Target, a DUF4333 domain-containing protein from a marine metagenome: MTAEARSPLRALAALALLVGAACGSAEPELLDGAALEHSIPVALLPAAPHLVEQVSCPAMAAATLATVSCSVTISGYSMSVAVTGPGPFGGVRVASPATVVWASDVAEQAAARLDADLGVSNRMTCRPEARIARAGQVFDCTVFGPDGRAHRLLATLVGTTGLFRLDAPSG

Starting antibody Fv: VH: EVQLEQSGAELMKPGASVKISCKATGYTFTKFFIEWIKQRPGHSLEWIGEIYPESGSAYYNEKVKGKVTFTADASSNTAYMQLSSLTSEDSAVYYCARSFLGNFYWGQGTTLTVSS VL: DIELTQSPATLSVTPGDSVSLSCRASQSVDSLLHWYQQKSHESPRLLIKYANQLVSGIPSRFSGSGSGTDFTLSINSVETEDFGVYFCQQSIQLPLTFGGGTKLDIK

The target site combines a helix (A112 to D117), a strand (F164 to D167) and the loops flanking that strand. Antibody residues are labelled heavy-chain or light-chain and numbered sequentially along each chain. All structures and binding changes here are computed, and none has been confirmed by measurement. Each trial builds on the parent sequence, the best design so far.

## Trial 1

Could light-chain Y50→L cost the antibody some of its grip? The tyrosine lies against target D167, A168 and P169, hydrogen-bonding to D167 and the A168 backbone.

Yes, the predicted grip loosens sharply, and no reliable pose emerges. Leucine has neither a hydroxyl nor a flat ring, so it probably sacrifices both hydrogen bonding and fit.

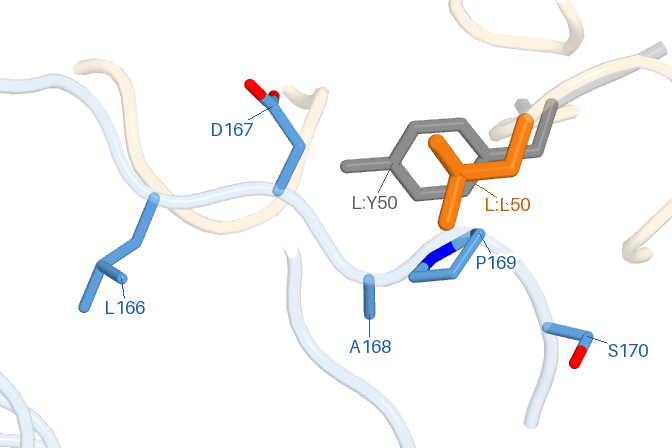
Light-chain Y50→L beside target D167, A168 and P169, with the old side chain gray, the new one orange and target residues blue. Throughout, dashed lines are the polar contacts of just the one model drawn; some don't hold up in repeat predictions, and the text doesn't count them.

## Trial 2

Does heavy-chain F100→Y/light-chain Q53→P give the target a stronger partner? The phenylalanine nestles among target R113, L114, D117 and L166, while the glutamine hydrogen-bonds to the target's P169 backbone.

No, a much weaker one is predicted, with no dependable placement. The added hydroxyl may suit this partly hydrophobic patch poorly, and proline cannot donate a hydrogen bond. Either substitution could be responsible.

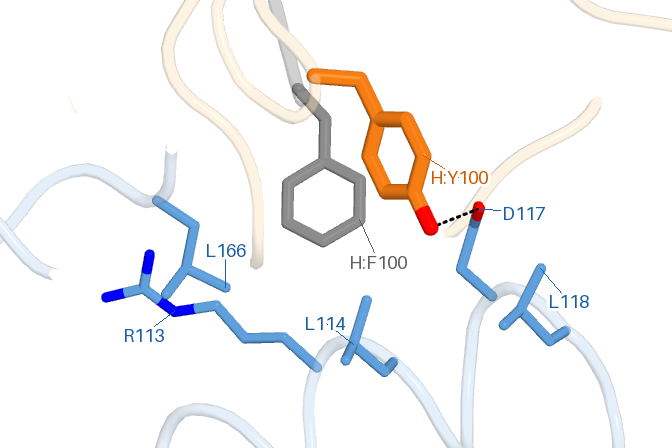
Heavy-chain F100→Y among target R113, L114, D117 and L166.

## Trial 3

What does heavy-chain R98→E/light-chain L32→A mean for binding? The arginine forms a salt bridge with target D117, and the leucine rests on target D167 and P169.

Predicted binding falls steeply, and the pose becomes uncertain. Glutamate would put like charges together, while alanine offers less packing surface, but their effects cannot be separated.

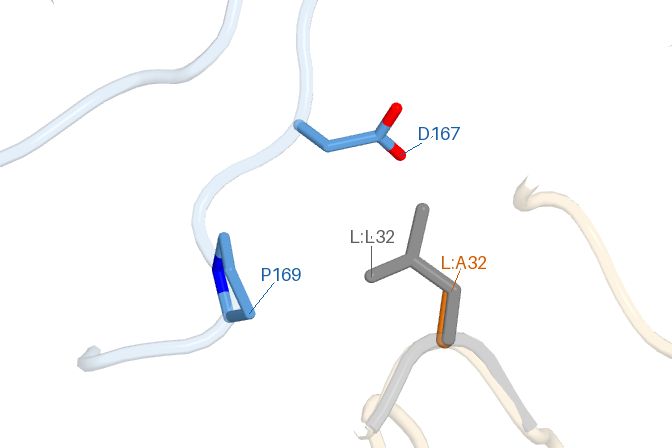
Light-chain L32→A near target D167 and P169, laid onto the earlier design's pose.

## Trial 4

Could heavy-chain F100→L loosen the antibody's hold? The ring contacts R113, L114 and D117 on the target's helix and L166 on its strand.

Yes, the modelled hold is far weaker, and the antibody finds no convincing position. Leucine is also hydrophobic, so the ring's size and flat shape probably matter for spanning helix and strand.

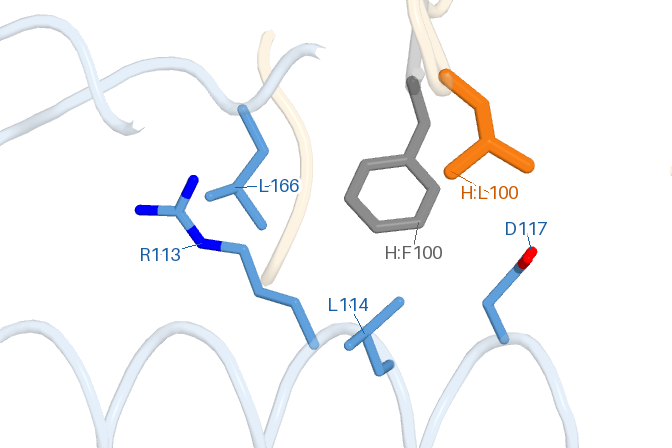
Heavy-chain F100→L among target R113, L114, D117 and L166, laid onto the earlier design's pose.

## Trial 5

Does heavy-chain K31→L/light-chain V55→I make a stronger partner than the parent sequence? The lysine leans on target A116, and the valine has no steady target contact.

Yes, a stronger partner is predicted, and both substitutions enter the parent sequence. The leucine meets target R113, while the isoleucine still makes no lasting contact. Removing a positive charge near R113 may help, though an indirect contribution from the isoleucine remains possible.

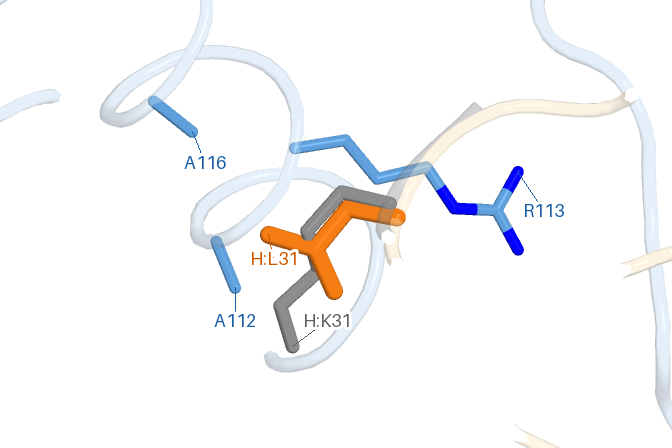
Heavy-chain K31→L beside target A112, R113 and A116.

## Trial 6

How does light-chain L32→S affect binding? The leucine covers target D167 and P169.

Binding is predicted to drop. Serine hydrogen-bonds to target D167 but gives up the packing on P169, and light-chain Q53 loses its hydrogen bonds to the target backbone at A168 and P169. The new bond apparently cannot repay those losses.

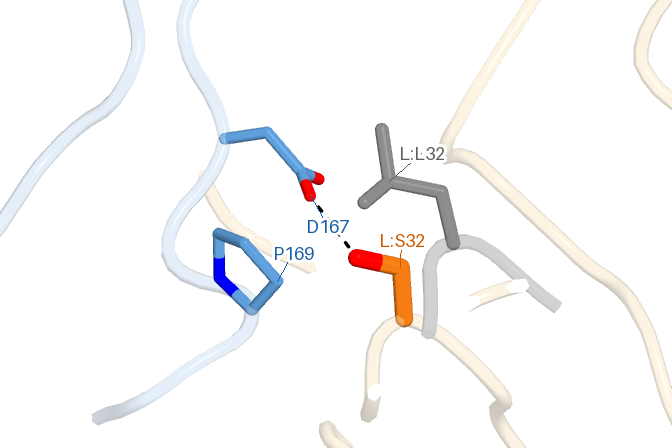
Light-chain L32→S next to target D167 and P169.

## Trial 7

Could heavy-chain F33→V cost the antibody some grip? The phenylalanine lies across target L163, F164 and R165.

Yes, the computed grip slackens greatly, leaving no trustworthy pose. Valine is probably too short to cover the stretch that the ring reaches.

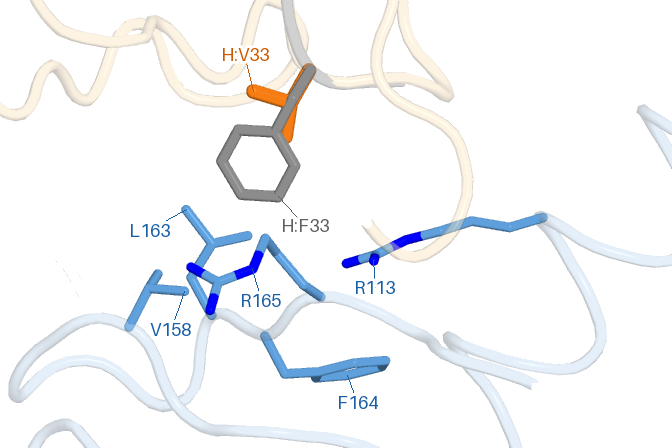
Heavy-chain F33→V near target L163, F164 and R165, laid onto the earlier design's pose.

## Trial 8

Would heavy-chain L31→T/F100→Y give the target a stronger partner? The leucine touches target R113, and the phenylalanine sits against target R113, L114, D117 and L166.

No, a far weaker partner is expected, and its placement is unresolved. Heavy-chain F100→Y has now accompanied two large predicted losses, which makes its hydroxyl a suspect, although it is never tested alone.

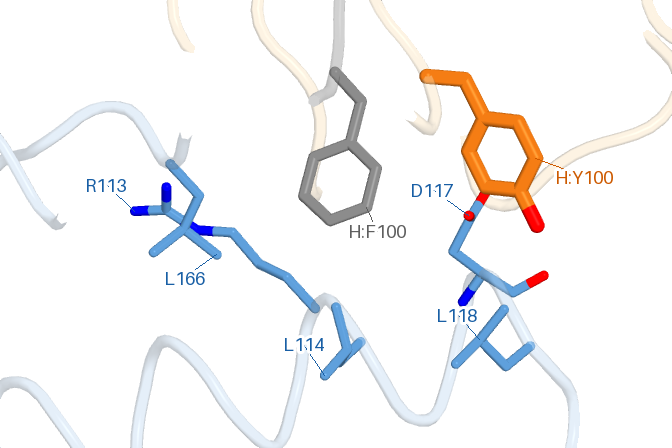
Heavy-chain F100→Y among target R113, L114, D117 and L166, laid onto the earlier design's pose.

## Trial 9

What is the consequence of heavy-chain S57→E for binding? The serine only grazes target L163.

Predicted binding improves, and the substitution joins the parent sequence. Glutamate hydrogen-bonds to target T161 and lies against T161 and L163. Heavy-chain E35 gains a salt bridge with target R165, and heavy-chain Y59 trades contact with target L163 for G159. The longer side chain seems to reach a loop that serine leaves largely unused.

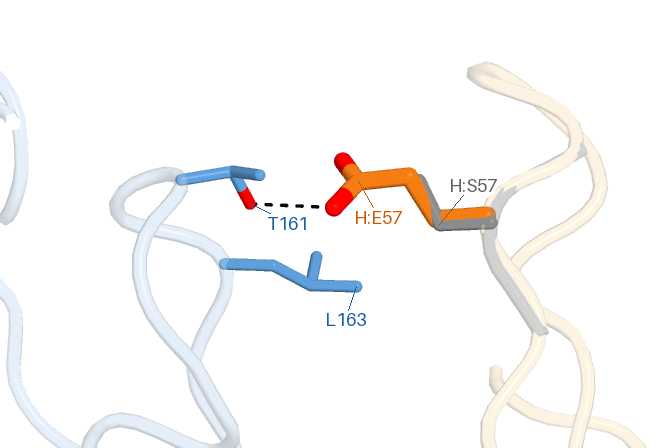
Heavy-chain S57→E beside target T161 and L163.

## Trial 10

Could heavy-chain L101→R/light-chain L94→F weaken the grip? The heavy-chain leucine presses on target L166 and D167, while the light-chain leucine skims target V158 and R165.

Yes, the predicted grip is much looser. The antibody adopts a different pose, with the arginine brushing target E29 and the phenylalanine against target G91, V92 and R93. A long, charged side chain may fit poorly against target L166, but either substitution could drive the move.

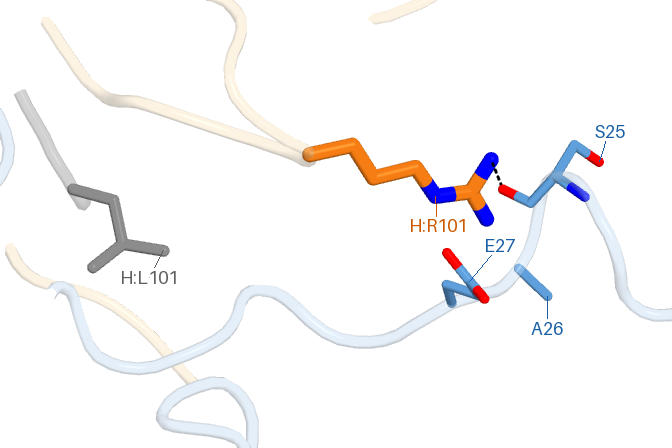
Heavy-chain L101→R near target S25, A26 and E27, with the old binder laid onto the new pose.

## Trial 11

Does heavy-chain E54→Q/light-chain L32→F yield a stronger partner? The glutamate has no steady target contact, and the leucine sits on target D167 and P169.

No, a roughly equivalent one is predicted, so the parent sequence stands. The glutamine makes no consistent contact either, and phenylalanine meets the same target residues as leucine. Either bulky hydrophobic side chain seems able to do this job.

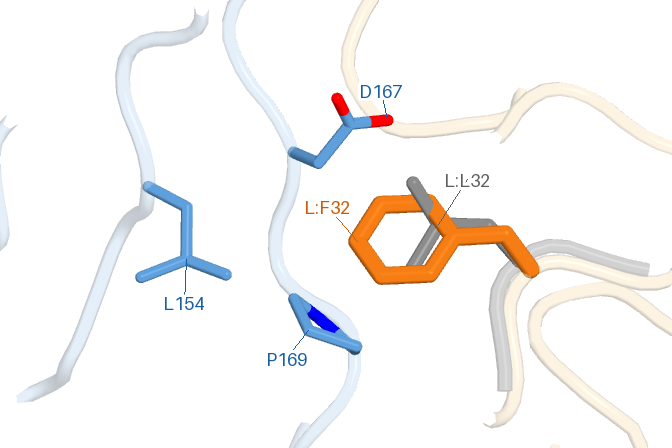
Light-chain L32→F near target L154, D167 and P169.

## Trial 12

What happens to binding with heavy-chain L31→W? In the current parent sequence, the leucine lightly touches target A112, R113 and A116.

Modelled binding is greatly reduced. Tryptophan packs more fully on those residues, but heavy-chain F32 loses target A116 and heavy-chain F33 loses target F164. The large ring probably gains its contacts by unsettling its neighbours.

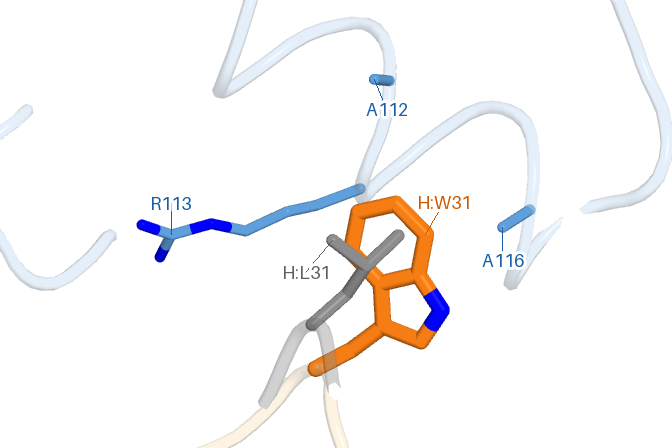
Heavy-chain L31→W against target A112, R113 and A116.

## Trial 13

Could light-chain L32→F/L96→F cost some grip? The first leucine contacts target D167 and P169, and the second only just reaches target R165.

No, the predicted grip stays about the same, and neither substitution is kept. Light-chain F32 preserves the old contacts, and light-chain F96 settles against target R165. The contacts do not explain why this extra packing brings no gain.

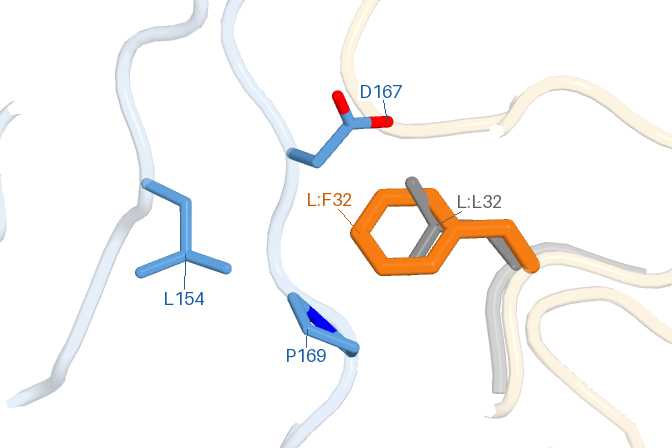
Light-chain L32→F alongside target L154, D167 and P169.

## Trial 14

Does heavy-chain L31→R offer the target a stronger partner? The leucine makes glancing contact with target A112, R113 and A116.

No, a weaker one is predicted. Arginine packs only against target A112. Its positive charge may be unwelcome near target R113, as the original lysine's may have been.

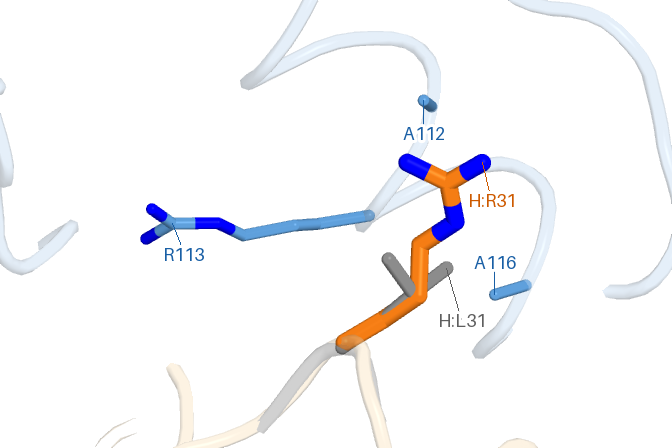
Heavy-chain L31→R beside target A112, R113 and A116.

## What the target wants

The best design comes from trial 9 and carries heavy-chain K31→L/S57→E and light-chain V55→I. It has a confidently modelled interface and is predicted to bind far better than the starting antibody.

Final sequence: VH: EVQLEQSGAELMKPGASVKISCKATGYTFTLFFIEWIKQRPGHSLEWIGEIYPESGEAYYNEKVKGKVTFTADASSNTAYMQLSSLTSEDSAVYYCARSFLGNFYWGQGTTLTVSS VL: DIELTQSPATLSVTPGDSVSLSCRASQSVDSLLHWYQQKSHESPRLLIKYANQLISGIPSRFSGSGSGTDFTLSINSVETEDFGVYFCQQSIQLPLTFGGGTKLDIK

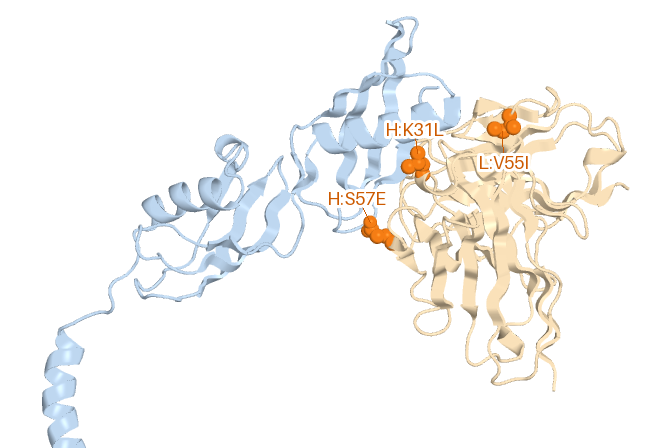
The final complex, with the target pale blue, the antibody pale orange and side chains that differ from the start as orange spheres.

The predictions favor aromatic rings at three positions: heavy-chain F100 between the target's helix and L166, heavy-chain F33 across target L163 to R165, and light-chain Y50, whose hydroxyl can bond to target D167. Smaller aliphatic replacements fare badly at each.

Around these, the modelled interface pairs heavy-chain R98 with target D117, and heavy-chain E35 and E50 with target R165. Heavy-chain Y52 hydrogen-bonds to target R113, and light-chain Q53 to the target's P169 backbone. Glutamate is favored over serine at heavy-chain 57, where it reaches target T161.

Hydrophobic packing is favored at light-chain 32, where leucine or phenylalanine serves and serine falls short. At heavy-chain 31, the predictions prefer leucine to bulky tryptophan or charged arginine. They also caution against heavy-chain R98→E, F100→Y and L101→R, though each is seen only alongside another substitution.